Shaping a minibinder for a flavodoxin-like protein

How can a small protein fit a surface that mixes aromatic rings with polar loops? The rings offer nonpolar contact, while polar groups need new partners once water is displaced. That was the problem posed by our target, a flavodoxin-like domain-containing protein from Bacillota.

Target sequence: MKTLIVYFSWSNNTKNLVEEINKKLHYDVIRIEKEHPYSSDYNQCAYVEAKEEVEKHIHPQIKELKVDVNNYDRILLFFPIWWYTFPMPVGTFIEQIKNYQGQVALFENSYTNDVQYVKNSIEDFKSIAPSIKVENGLFNKTVEDHIKFITDKKY

Starting binder: MKKFSEETRRKRREEAEKEFDSAKERFRRDFKRNGIEFTEKIEEFFESLREIYLEKAENGLSPPSLID

Co-folded model of the target and the binder:
Amino acid sequence: MKTLIVYFSWSNNTKNLVEEINKKLHYDVIRIEKEHPYSSDYNQCAYVEAKEEVEKHIHPQIKELKVDVNNYDRILLFFPIWWYTFPMPVGTFIEQIKNYQGQVALFENSYTNDVQYVKNSIEDFKSIAPSIKVENGLFNKTVEDHIKFITDKKY
Amino acid sequence: MKKFSEETRRKRREEAEKEFDSAKERFRRDFKRNGIEFTEKIEEFFESLREIYLEKAENGLSPPSLID
Repeated sequence: MKTLIVYFSWSNNTKNLVEEINKKLHYDVIRIEKEHPYSSDYNQCAYVEAKEEVEKHIHPQIKELKVDVNNYDRILLFFPIWWYTFPMPVGTFIEQIKNYQGQVALFENSYTNDVQYVKNSIEDFKSIAPSIKVENGLFNKTVEDHIKFITDKKY
Repeated sequence: MKKFSEETRRKRREEAEKEFDSAKERFRRDFKRNGIEFTEKIEEFFESLREIYLEKAENGLSPPSLID
């Protein structure tokens, strides 16, 4: 059984989490990258560009994925919560893999510990890709919690 | 008729203010660690979010997350 980690990160908080987890697990990793990057100005990125994408349901173009996801039996998908759900580049990734035959587990982080964000994210995932087996992973947990959870699940 | 008493709303705002302050400090620390400057403009914008966060909390609604 072959596992792929996929993540989106702007501030690099999610990147850092994935890197620390993967020091133990050694899975293949890809990053979701927007084709036309968000502004380097924080306020413009977060409260103009990203807000507009969420409000208008815009899935922005992302760079070509470096792997064929169909070579993997599972995807561990990591992202921060942006505006109550996943960032819209993650929405584009989900659209591109909507016929994926493996399973996906969602891993989220947020400065606000509100489980409604997790519910929103998996509901939005299912809205885009209803045929994919998707399940909740962890929300707002430590590096050590992730390693234990993923190892116990035998991902 | 209102959903929640004034006392309940007040208690929720007090707890939410503590949570917001804690989240903002963690966010500031993480930005510094990642080399992203926490400018006065960012500070002012986050303070503008405080009231939205408190209003959501006092009404039992999900507040916005600090975006990263």

All structures and binding effects here were inferred by computation, and none was measured. Each variant made swaps in the baseline, the best binder up to that point.

1. For Arg26Phe, Phe31Met and Leu66Phe together, the model expected binding to fall sharply. Originally, the binder's Arg26 and Leu66 touched target Tyr111, the arginine also hydrogen-bonding to its backbone, while binder Phe31 met target Tyr42. The variant could not be placed reliably, and no single swap could be blamed.

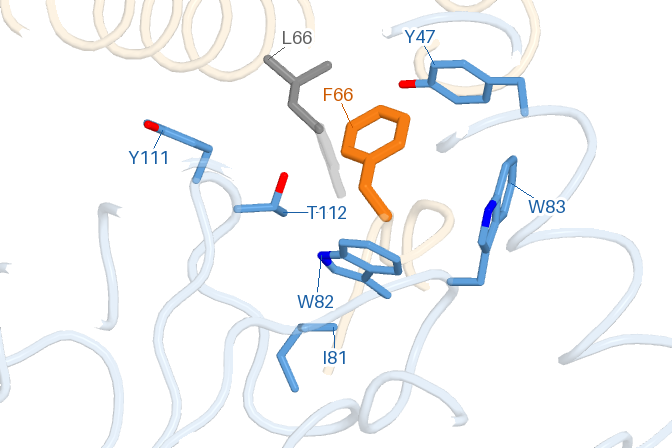
Leu66Phe overlaid on the earlier pose, with the old side chain gray, the new one orange, and target residues, including Trp82, Trp83 and Tyr111, blue. Here and below, any dashes link polar atoms that lie close in one sampled model; the discussion ignores those that don't recur across predictions.

2. Ile42Thr improved predicted binding and became the baseline. In the binder's second helix, both side chains rested against target Tyr42. A smaller, more polar residue may have suited the spot, but that unchanged contact did not explain the gain.

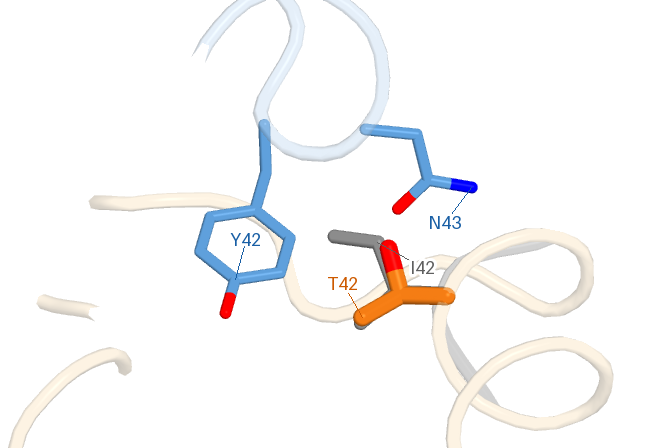
Ile42Thr beside target Tyr42 and Asn43.

3. The variant combining Asn34Trp, Ser65Thr and Ile67Ala was modelled as a much weaker binder. The old residues had reached, respectively, the target's Ser11 region, its Ser110 and Tyr117, and its Trp82 and Trp83. No trustworthy pose emerged, and any of the swaps could have been responsible.

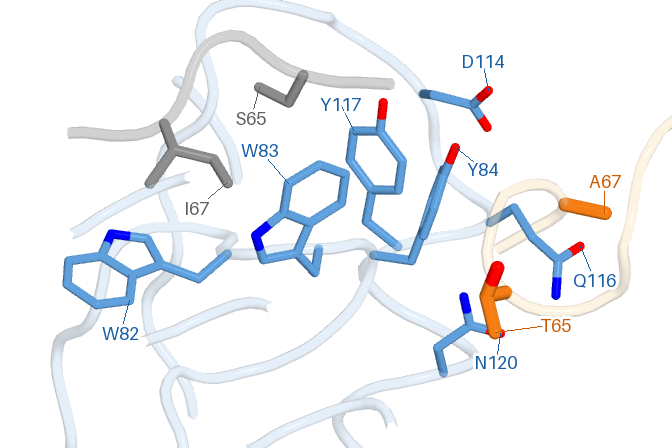
Ile67Ala and Ser65Thr overlaid on the earlier pose, near target Trp82, Trp83, Tyr84 and Tyr117.

4. Computed affinity after Asn34Ser turned out far lower. In the first helix, serine kept the hydrogen bond to the backbone of target Ser11 but lost those to target Asn13 and Asn16. It probably lacked the amide's reach and bonding capacity.

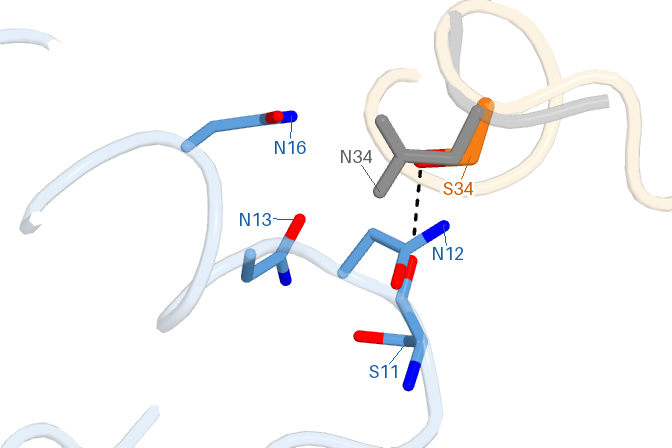
Asn34Ser with target Ser11, Asn13 and Asn16.

5. For Phe27Leu, binding was expected to rise, and the swap was kept. This first-helix position gave up target Tyr42 but retained Tyr111. Elsewhere, binder Tyr53 gained a hydrogen bond to target Thr112, and binder Phe31 left target Trp10. Perhaps the smaller leucine let the helices settle differently.

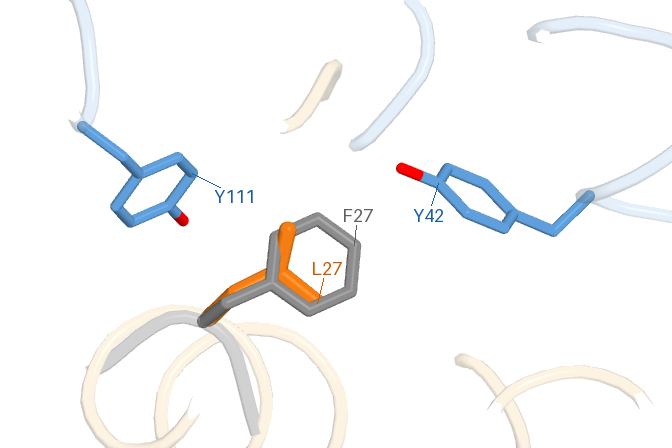
Phe27Leu with target Tyr42 and Tyr111.

6. Ser65Arg greatly reduced predicted binding. In the binder's tail loop, serine had hydrogen-bonded to target Ser110 and the Tyr111 backbone while lying against Tyr117. Arginine yielded no dependable pose, plausibly because its long, charged side chain did not fit.

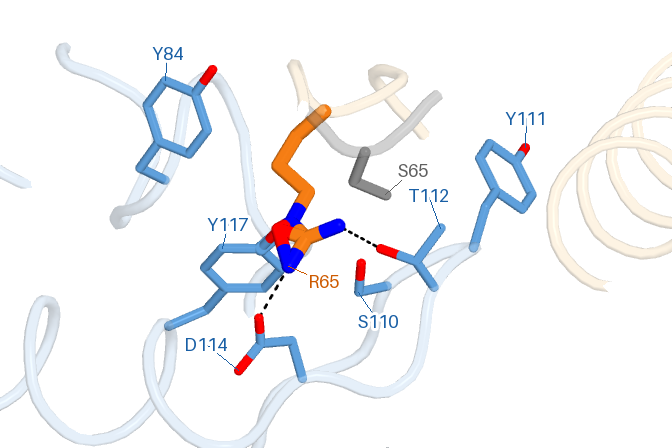
Ser65Arg near target Ser110, Tyr111 and Tyr117.

7. The Ile36Val variant was modelled as neither stronger nor weaker, so isoleucine stayed. Both residues touched target Trp10 and Ser11 from the loop between the helices, suggesting that a slightly shorter branched side chain sufficed.

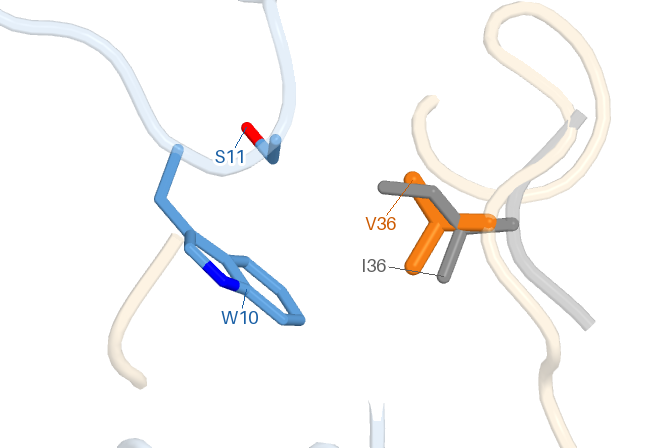
Ile36Val beside target Trp10 and Ser11.

8. Predicted affinity following Phe46Leu and Ser65Asn came out higher, and both entered the baseline. Leucine preserved the second helix's contact with target Tyr42. Asparagine no longer bonded to target Ser110, but hydrogen-bonded to the backbones of target Ile81 and Thr112 as well as Tyr111. That wider network was a plausible explanation, although neither swap was tested alone.

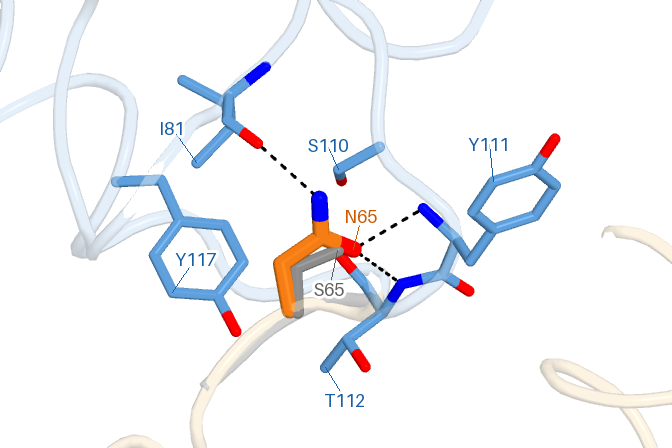
Ser65Asn among target Ile81, Ser110, Tyr111, Thr112 and Tyr117.

9. For Leu49Met, the model expected binding to hold, and leucine remained. Either nonpolar side chain leaned on target Tyr47 from the second helix, so methionine's flexibility apparently added little.

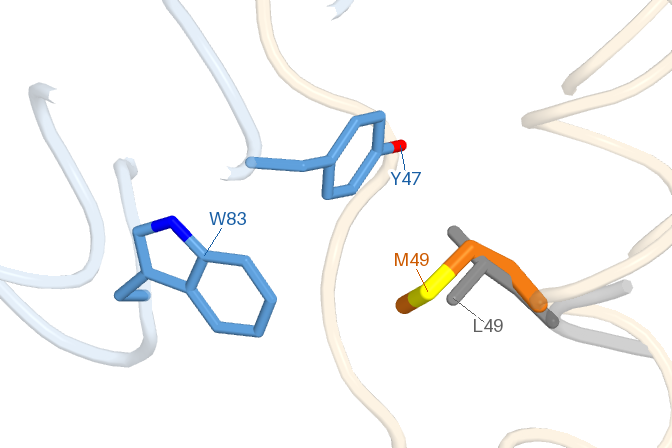
Leu49Met with target Tyr47 and Trp83.

10. Asn65Phe cut predicted binding severely. The tail position lost its hydrogen bonds to target Ile81, Tyr111, Thr112 and Tyr117, and the ring met target Trp83 instead. Like arginine, phenylalanine was probably too large for the original niche.

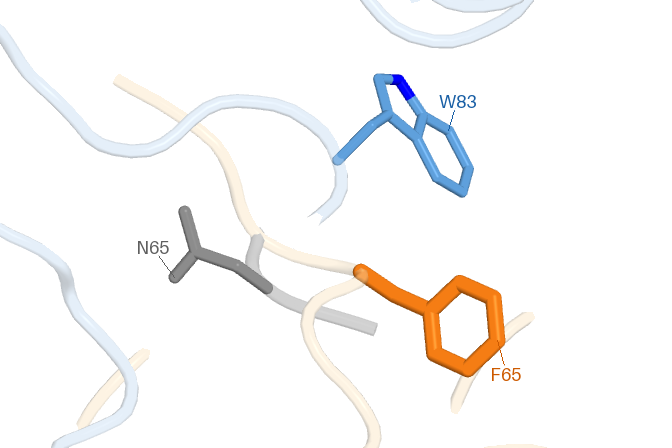
Asn65Phe near target Trp83, with the old binder overlaid on the new pose.

11. The Phe31Val variant was computed to be the weaker binder. Phenylalanine had spanned target Trp10 and Tyr42 from the first helix, whereas valine, presumably too short, made no lasting contact. Binder Glu37 also came near target Asp41, possibly adding charge repulsion.

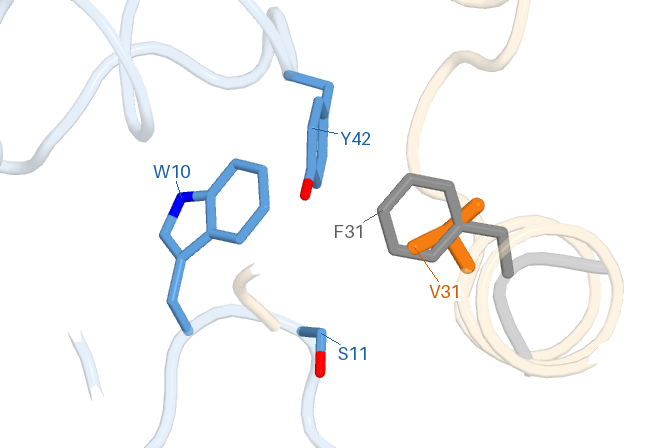
Phe31Val with target Trp10, Ser11 and Tyr42.

12. With Phe45Asn, Leu61Glu and Ile67Pro, modelled affinity turned out higher, and all were carried forward. In the second helix, asparagine stayed against target Tyr47 and turned a simple contact with target Asn43 into a hydrogen bond. In the tail, proline kept isoleucine's contacts with target Tyr42, Ala46, Trp82 and Trp83 and added Tyr47, while binder position 61 had no consistent partner before or after. Binder Glu19 also engaged target Thr112 and Asn113, though some other contacts lapsed. The credit could not be divided.

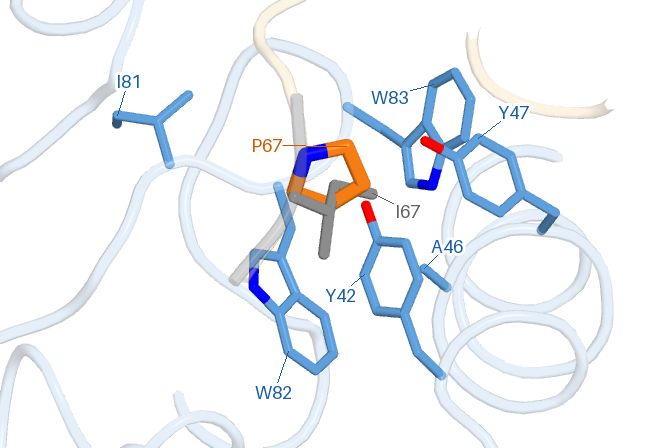
Ile67Pro among target Tyr42, Ala46, Tyr47, Trp82 and Trp83.

13. For Asn45Gln, binding was expected to stay about level, and the baseline stood. The longer amide kept target Tyr47 but lost the hydrogen bond to target Asn43. Either that bond mattered little, or renewed contacts by binder Leu27 and Leu49 compensated.

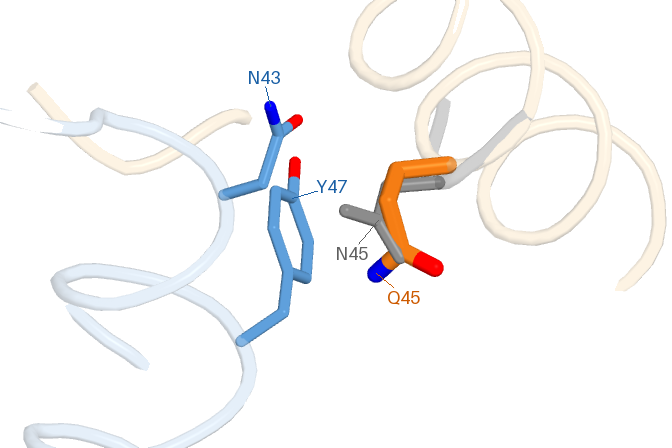
Asn45Gln beside target Asn43 and Tyr47.

14. Pro63Ile did essentially nothing to predicted binding and was not kept. The tail's backbone still bonded to target Tyr117, and isoleucine added contact and a backbone hydrogen bond with target Asp114. Binder Glu19 meanwhile let go of target Thr112 and Asn113, perhaps cancelling any benefit.

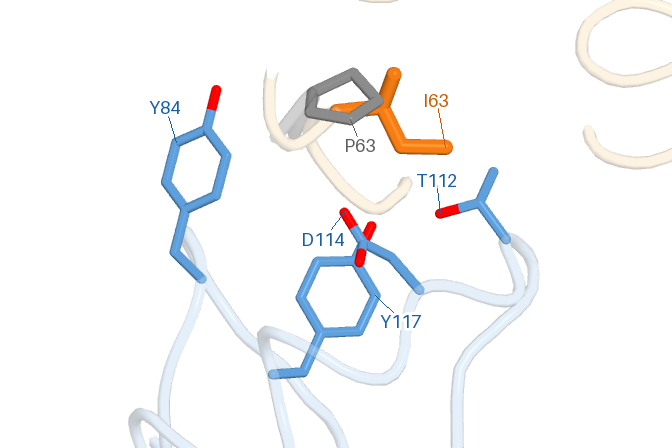
Pro63Ile near target Asp114 and Tyr117.

15. The Ile36Asp variant was predicted to bind more weakly. The connecting loop lost its hold on target Trp10 and Ser11, and nearby binder Asn34 lost its bonds to target Asn13 and Asn16. Since valine had been tolerated, the likely trouble was putting a charge where a nonpolar group had met tryptophan.

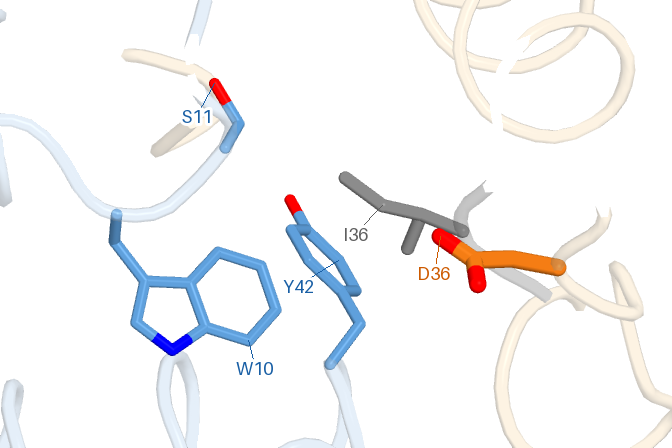
Ile36Asp with target Trp10, Ser11 and Tyr42.

16. Computed affinity following Leu27Phe and Asn65Pro was about unchanged, and neither was adopted. Phenylalanine regained target Tyr42. Proline surrendered asparagine's hydrogen bonds but nestled among target Ile81, Trp83, Tyr84 and Tyr117. Compact nonpolar contact may thus have substituted for polar bonding, though the pairing obscured each swap's effect.

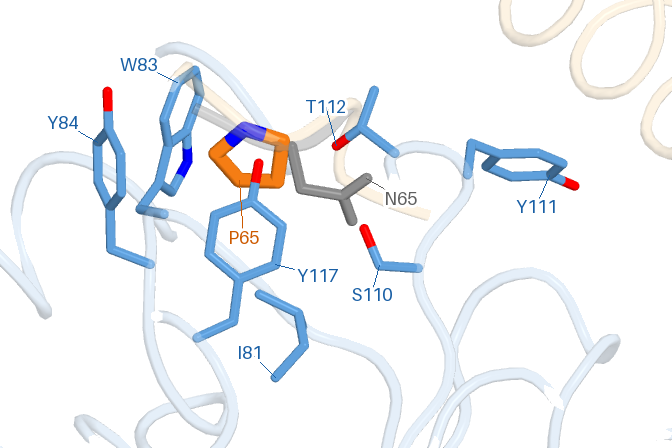
Asn65Pro among target Ile81, Trp83, Tyr84 and Tyr117.

17. For Lys41Ser, the model expected binding to hold, so lysine stayed. Both residues touched target Asn43 from the second helix, suggesting that neither length nor positive charge was needed there.

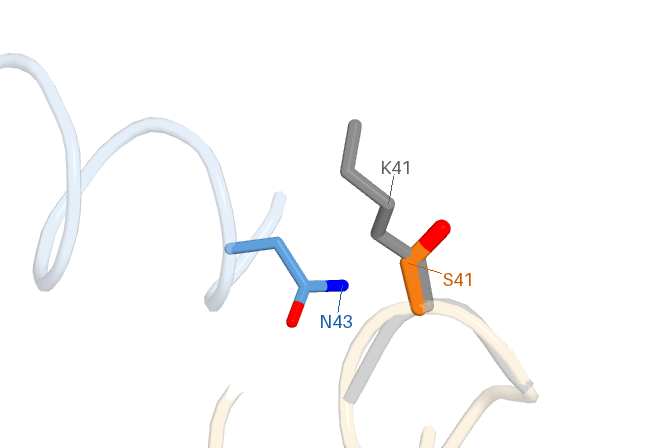
Lys41Ser beside target Asn43.

The best design overall was variant 12, predicted to bind far better than the start, with a confidently modelled interface. It carried Phe27Leu, Ile42Thr, Phe45Asn, Phe46Leu, Leu61Glu, Ser65Asn and Ile67Pro.

Final binder: MKKFSEETRRKRREEAEKEFDSAKERLRRDFKRNGIEFTEKTEENLESLREIYLEKAENGESPPNLPD

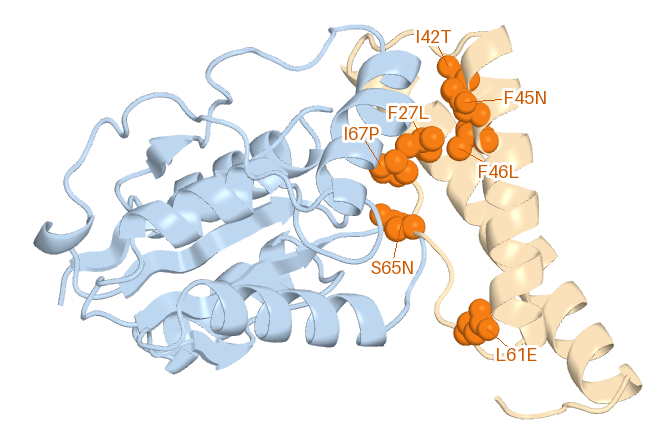
The final complex, with the target pale blue, the binder pale orange and side chains changed from the start as orange spheres.

So what did this target want? Along the binder's first helix, the predictions favored leucine at 27, which joined Ala23, Arg26 and Asp30 around target Tyr111. They favored an aromatic ring at 31 against target Tyr42, and asparagine at 34 to link target Ser11, Asn13 and Asn16. Just beyond, binder position 36 suited a branched nonpolar residue beside target Trp10. The second helix did better with threonine at 42 and tolerated the alternatives tried at 41, 45 and 49.

In the binder's tail, the favored design placed a compact residue, asparagine, at 65, set proline at 67 against target Trp82 and Trp83, and retained Asp68, never varied, bonded to target Ser11 and Asn13. The predictions argued against bulk at binder position 65, shortened side chains at 31 or 34, and a negative charge at 36.